# Swap by swap: a nanobody against TusB/DsrH

The target is the sulfur relay protein TusB/DsrH from Paraglaciecola.

Target sequence: MILHKISTSPFTHLALQHCLQRIDEIDALLLTQDAVYAVMHQTLNSKLAELDSVFVLKEDAEARGVHVKSNHIQLISYAEFVDLSLEYEKVMSW

Starting nanobody, numbered sequentially along the chain: EVQLVESGGGVVQPGGSLRLSCAASGFAIGDAIMYWYRQAAGIERELIASIYRSGVTLYVDSVKGRFTISRDNSENTMYLQMNSLRAEDTGLYYCTAKIKDLSPERRPSTNYWGQGTLVTVSS

Here is the predicted structure of the unmutated complex.
Amino acid sequence: MILHKISTSPFTHLALQHCLQRIDEIDALLLTQDAVYAVMHQTLNSKLAELDSVFVLKEDAEARGVHVKSNHIQLISYAEFVDLSLEYEKVMSW
Amino acid sequence: EVQLVESGGGVVQPGGSLRLSCAASGFAIGDAIMYWYRQAAGIERELIASIYRSGVTLYVDSVKGRFTISRDNSENTMYLQMNSLRAEDTGLYYCTAKIKDLSPERRPSTNYWGQGTLVTVSS
């Protein structure tokens, strides 16, 4: 079980797209920094809806004025992220 | 065979409390990610709380500070303590589990659902 962390915008980088090709059903996806803009990406947002464990770092979304309205994506604090990292065997950054 | 049975629902006044239970069989709840969902009439189910294998808990903002998810692995039961209940909390409450899939083929997640327990908050 891996927590996949993405920090670059899907509008400028391919990290999220590459991650989605490799992510396992038992893994989780965490969107940080500019990756929070993925919730506004029409094609990738629909792919995010197919995953069971998708998180957005609340602080990064707030800093960028991004509002997450999807019920399949959870806003989490940095403290919650640190706690969640213990759930997984490793955190993989993309 | 995996089975989840919710209980503890009922009628309560605004500001009241209820404790819901989700009894699990066929798997150890400590090995699963467990969730509570609720569904009001005419509305899509919404995730409200989750508890991870490590014991980490997450809540949606609408219930944060009022609801507490917990589990007792020795009883194989998950709980939802609901305090300061409001009319908008009325609905059918479901528990669900995401259990590790050891299948060699990658598949969409397998979620197991209970029948639900009804919570009515009315004055």

Nothing here is measured; every structure and outcome is a computed prediction.

## Trial 1

Q: The binder's Val56, in CDR2, rests against target Asp83 and Leu84. How does Val56Thr affect the bound state?

A: Its predicted stability is about the same. Threonine contacts and hydrogen-bonds to target Glu87 instead, apparently an even trade. Only improvements carry forward, so valine stays.

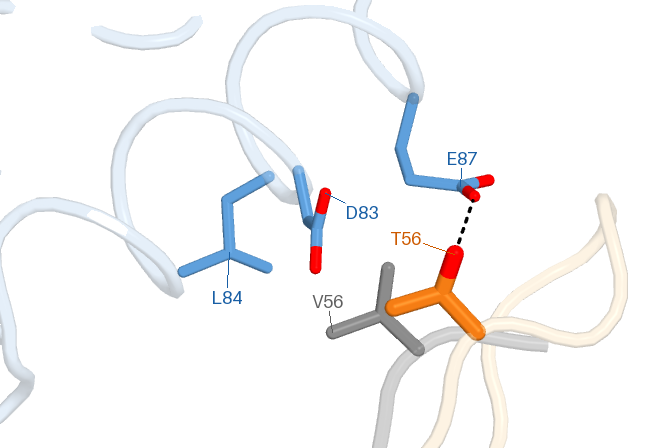
Val56Thr beside target Asp83, Leu84 and Glu87, with the old side chain gray, the new one orange and target residues blue. Throughout, dashed lines are the polar contacts of just the one model drawn; some don't hold up in repeat predictions, and the text doesn't count them.

## Trial 2

Q: The binder's Pro108, in CDR3, only grazes target Glu25. Is Pro108Lys a downgrade from the best design so far?

A: No, it is a large predicted upgrade, and it is kept. Lysine merely brushes target Glu25 and Ile26, but binder Arg45, Lys98 and Lys100 gain hydrogen bonds to target Asn71, Asp52 and Ile26, respectively. Removing the rigid proline may let the loop settle, and positive charge may suit this acidic patch.

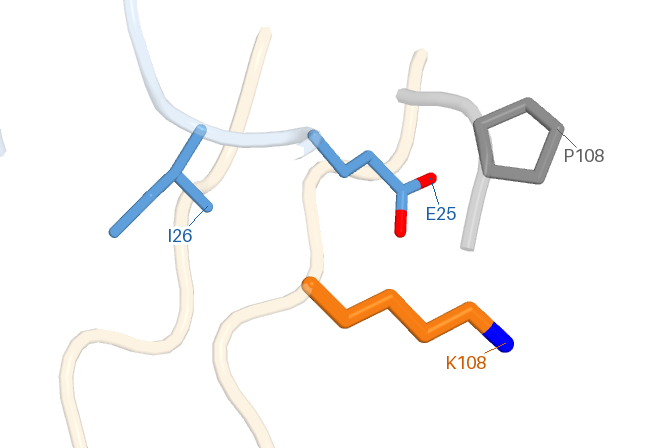
Pro108Lys near target Glu25 and Ile26, with the old binder overlaid on the new pose.

## Trial 3

Q: The binder's Ser54, in CDR2, hydrogen-bonds to target Glu87 through both backbone and side chain. How does Ser54Phe compare with the best design so far?

A: It probably outperforms it, and carries forward. Phenylalanine keeps the backbone bond and lies against Glu87, while binder Gly55 and Val56 gain backbone bonds to that glutamate. This snugger fit seems to outweigh hydrogen bonds lost at target Gln74 and Glu87.

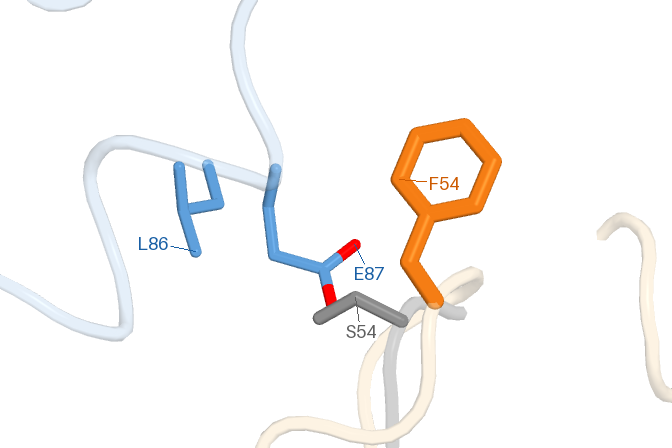
Ser54Phe beside target Leu86 and Glu87.

## Trial 4

Q: In the binder, CDR2's Leu58 touches target Ile76 and Glu80, and the backbone of CDR3's Ser109 hydrogen-bonds to target Glu25. What do Leu58Tyr and Ser109Asn do to the bound state?

A: It is predicted to be greatly destabilised, and no reliable pose emerges. Tyrosine may crowd leucine's site, but either swap could be responsible.

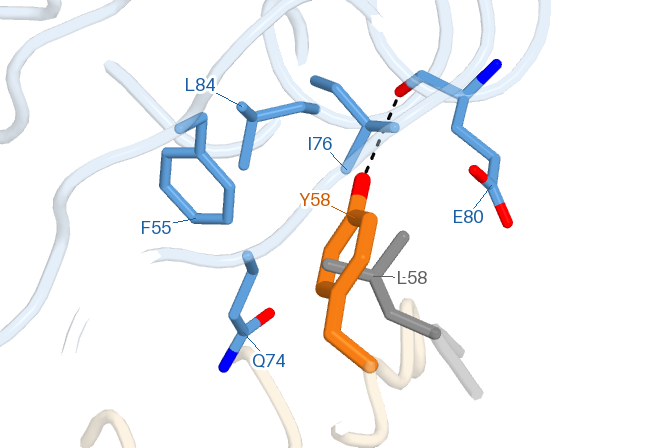
Leu58Tyr among target Phe55, Gln74, Ile76, Glu80 and Leu84.

## Trial 5

Q: The binder's Tyr52, in CDR2, leans on target Leu84 and Glu87, while its Lys98, in CDR3, hydrogen-bonds to target Asp52 and Ser53. Is Tyr52Asn with Lys98Tyr a downgrade?

A: Yes, a severe predicted downgrade, with the binder's placement left uncertain. Losing the ring at 52 or the charge at 98 could each matter.

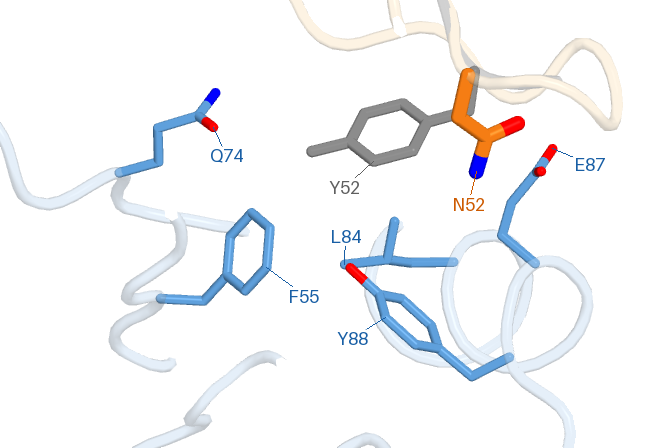
Tyr52Asn near target Phe55, Leu84 and Glu87, with the variant overlaid on the earlier pose.

## Trial 6

Q: The binder's Lys100, in CDR3, lies against target Met1 and Ile26 and hydrogen-bonds to the latter's backbone. How does Lys100Trp fare?

A: It probably underperforms the best design so far. Tryptophan touches both residues without that bond, and binder Ser109 loses its bond to target Glu25. The bulky double ring may displace the loop.

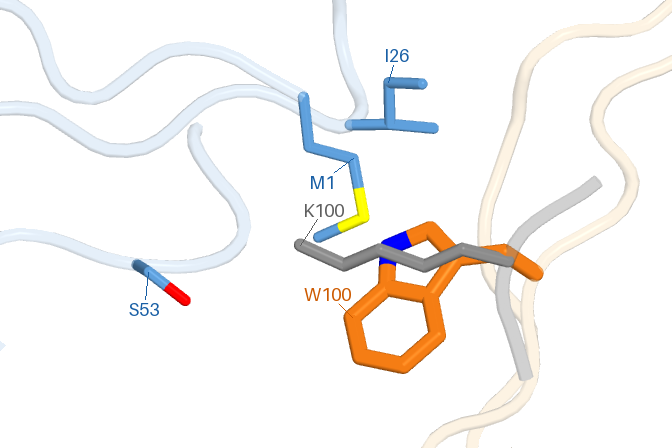
Lys100Trp beside target Met1, Ile26 and Ser53.

## Trial 7

Q: The binder's Gly55, in CDR2, makes a backbone hydrogen bond to target Glu87. How does Gly55Asp affect the bound state?

A: The modelled complex is destabilised. Binder positions 55 and 56 let go of Glu87, and Ser109 releases target Glu25, although bonds to target Gln74 return. Aspartate's negative charge probably repels Glu87.

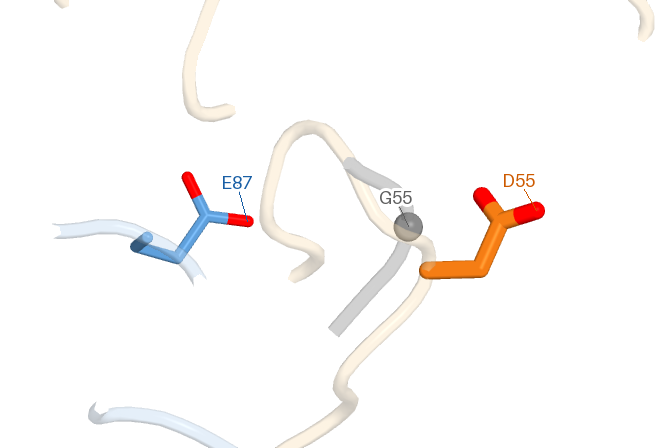
Gly55Asp beside target Glu87.

## Trial 8

Q: The binder's Leu102, in CDR3, sits against target Met1 and Ile26. Should Leu102Val count as a downgrade?

A: No, the prediction is essentially a lateral move, and leucine stays. Valine reaches both residues, so a smaller hydrophobic group appears sufficient.

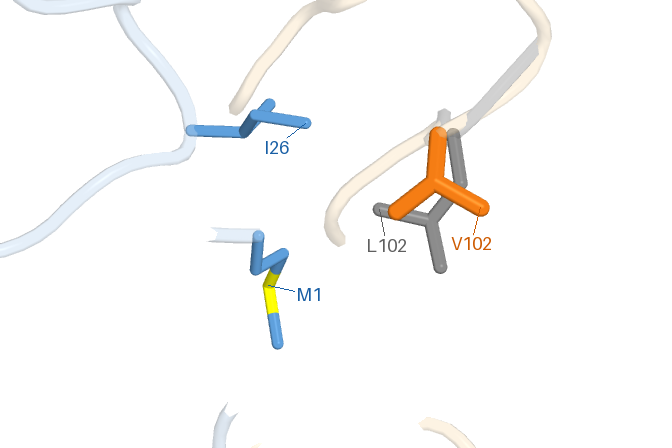
Leu102Val beside target Met1 and Ile26.

## Trial 9

Q: The binder's Tyr52 rests on target Leu84 and Glu87. How does Tyr52Lys compare with the best design so far?

A: It probably underperforms by a wide margin. Lysine touches the same residues, and binder Lys98 loses its bond to target Ser53. The contacts hardly explain so large a drop, but a flexible chain may fill the space less well than a flat ring.

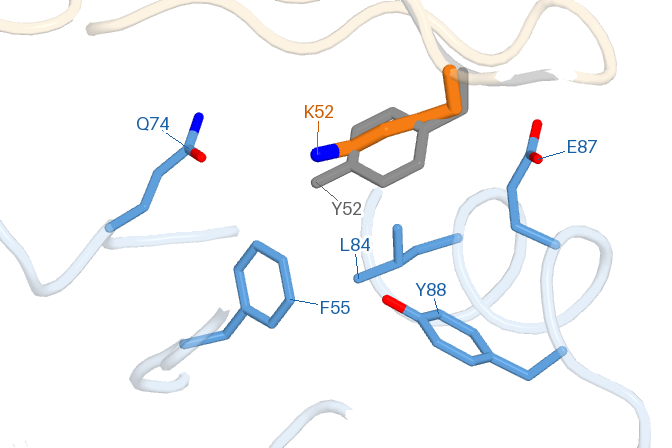
Tyr52Lys among target Phe55, Gln74, Leu84, Glu87 and Tyr88.

## Trial 10

Q: The binder's Val56 touches target Asp83 and Glu87, while its Arg107, in CDR3, forms a salt bridge with target Asp24 and contacts Ile26. What do Val56Tyr and Arg107Tyr do to the bound state?

A: They sharply destabilise it in the prediction, leaving no trustworthy pose. Crowding at 56 and lost charge at 107 are both plausible causes.

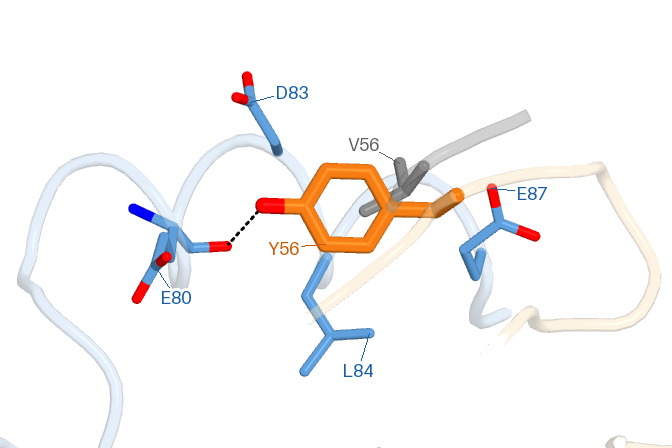
Val56Tyr near target Glu80, Asp83, Leu84 and Glu87.

## Trial 11

Q: The binder's Phe54 lies against target Glu87 and makes a backbone hydrogen bond to it. Is Phe54Thr a downgrade?

A: No, it is predicted to be about level, and phenylalanine stays. Threonine keeps both contacts and adds a side-chain bond, while binder Gly55 and Val56 lose their bonds to Glu87. The loop seems to have two comparable ways to hold this glutamate.

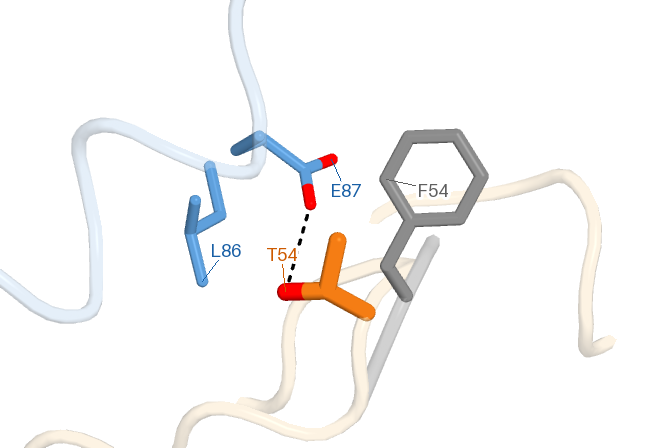
Phe54Thr beside target Leu86 and Glu87.

## Trial 12

Q: The binder's Gly55 hydrogen-bonds to target Glu87, and its Arg107 pairs with target Asp24 and touches Ile26. How does Gly55Asn with Arg107Ala fare?

A: It probably underperforms the best design so far. Asparagine scarcely reaches Glu87, alanine keeps the Ile26 contact without the salt bridge, and binder Ser109 releases target Glu25. Any of these losses could contribute.

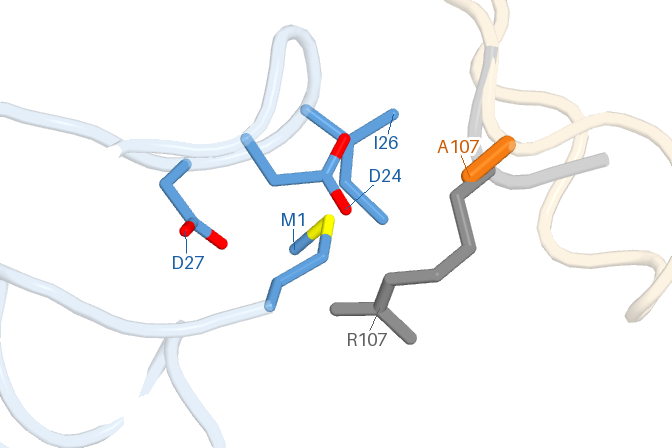
Arg107Ala near target Met1, Asp24, Ile26 and Asp27.

## Trial 13

Q: The binder's Lys98 hydrogen-bonds to target Ser53 and the Asp52 backbone, while its Lys100 contacts target Met1 and Ile26. How do Lys98Arg and Lys100Phe affect the bound state?

A: It is predicted to be stabilised, and both swaps are kept. Arginine forms a salt bridge with target Asp52 and hydrogen-bonds to Ser53 and the Glu25 backbone. Phenylalanine gives up lysine's hydrogen bond but still covers target Met1 and Ile26. Arginine's broad charged tip and phenylalanine's nonpolar ring both seem suited to their neighbours, though neither can be credited alone.

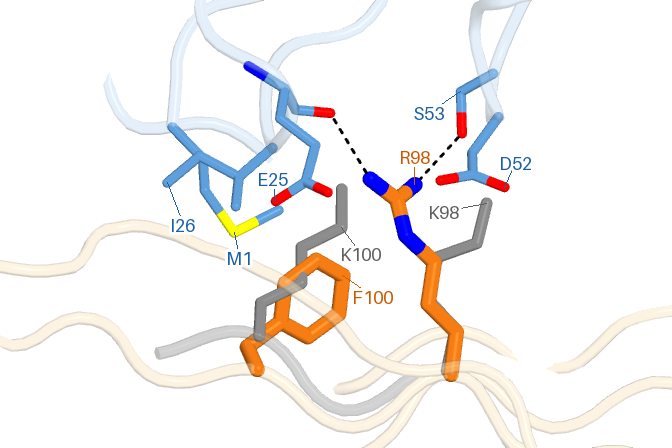
Lys98Arg and Lys100Phe with target Met1, Glu25, Ile26, Asp52 and Ser53.

## Trial 14

Q: The binder's Tyr52 touches target Leu84 and Glu87, and its Phe54 also holds Glu87. Is Tyr52Leu with Phe54Arg a downgrade?

A: Yes, a predicted downgrade. Arginine adds a bond to the backbone of target Leu86, but leucine misses Leu84, and binder Gly55 and Val56 lose their bonds to Glu87. The losses apparently outweigh the gain.

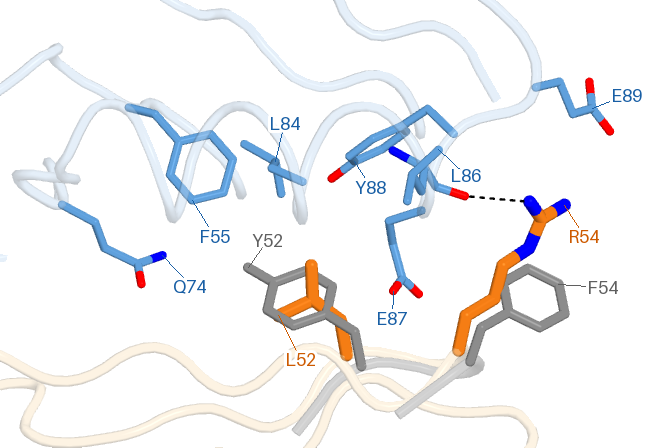
Tyr52Leu and Phe54Arg near target Phe55, Leu84, Leu86 and Glu87.

## Trial 15

Q: The binder's Arg98 links target Glu25, Asp52 and Ser53. How does Arg98Gly compare with the best design so far?

A: It probably underperforms. Glycine makes no lasting contact with the target, and new CDR2 contacts with target Gln74 and Leu84 seem unable to replace arginine's polar network.

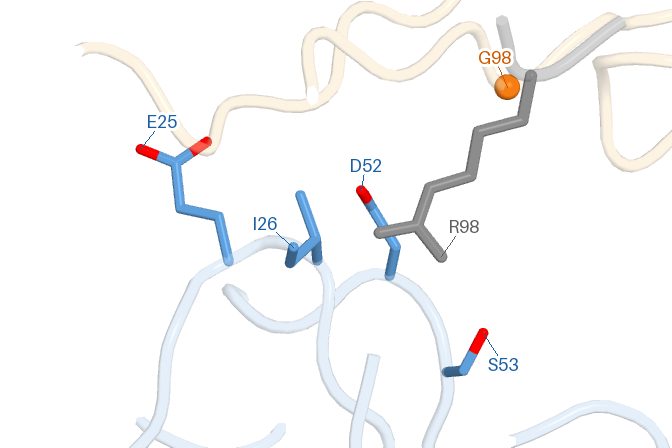
Arg98Gly near target Glu25, Ile26, Asp52 and Ser53.

## Trial 16

Q: The backbone of binder Gly55 hydrogen-bonds to target Glu87. What does Gly55Ala do to the bound state?

A: Its computed stability is essentially unaltered, and glycine stays. Alanine preserves the bond, suggesting there is room for a small, neutral side chain.

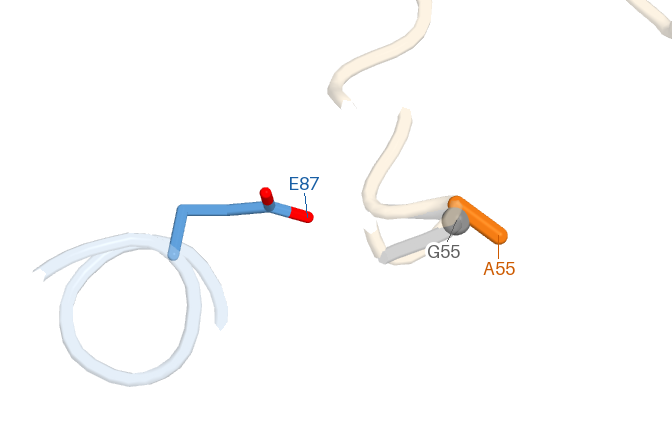
Gly55Ala beside target Glu87.

## Trial 17

Q: The binder's Tyr35, in CDR1, just brushes target Ser53. Is Tyr35Leu a downgrade?

A: No, it is a predicted lateral move, and tyrosine stays. Leucine has no consistent target contact, so this position likely adds little to the interface.

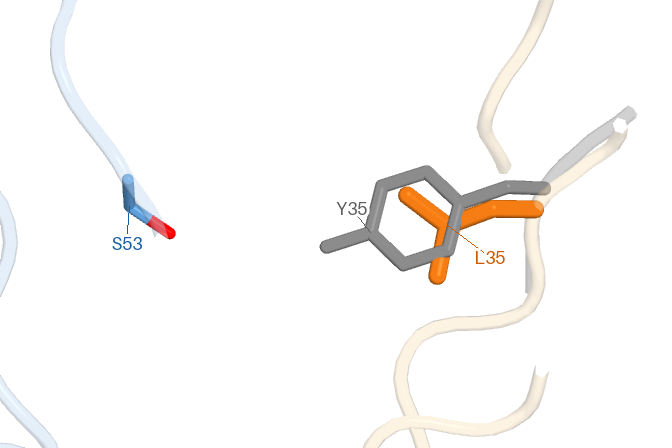
Tyr35Leu near target Ser53.

## What this target wants from a binder

The best design overall carries Ser54Phe, Lys98Arg, Lys100Phe and Pro108Lys. It is predicted to be far better than the start, with a confidently modelled interface.

Final sequence: EVQLVESGGGVVQPGGSLRLSCAASGFAIGDAIMYWYRQAAGIERELIASIYRFGVTLYVDSVKGRFTISRDNSENTMYLQMNSLRAEDTGLYYCTARIFDLSPERRKSTNYWGQGTLVTVSS

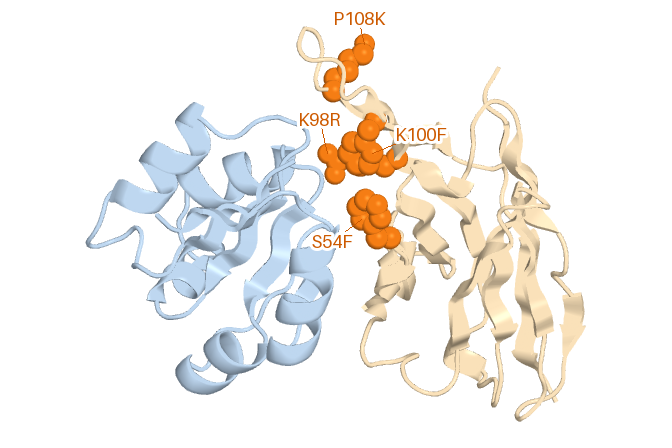
The final complex, with the target pale blue, the binder pale orange and side chains that differ from the start as orange spheres.

In CDR2, the predictions favor a loop that grips target Glu87 through the backbone of binder residues 53 to 56. They prefer tyrosine at 52, against target Leu84, with phenylalanine or threonine at 54, glycine or alanine at 55, and valine or threonine at 56. Binder Leu58 covers target Ile76 and Glu80, though it is never varied alone.

In CDR3, they favor positive charge facing the target's acidic residues: Arg98 at target Asp52, Arg107 at target Asp24, and lysine rather than proline at 108. Target Met1 and Ile26 accommodate hydrophobic partners, namely phenylalanine at binder position 100 (tested only alongside Arg98) and leucine or valine at 102.

The predictions argue against lysine at binder position 52, aspartate at 55, glycine at 98 and tryptophan at 100. Tyrosine at 56, 58, 98 or 107 also looks risky, but that evidence comes only from paired swaps.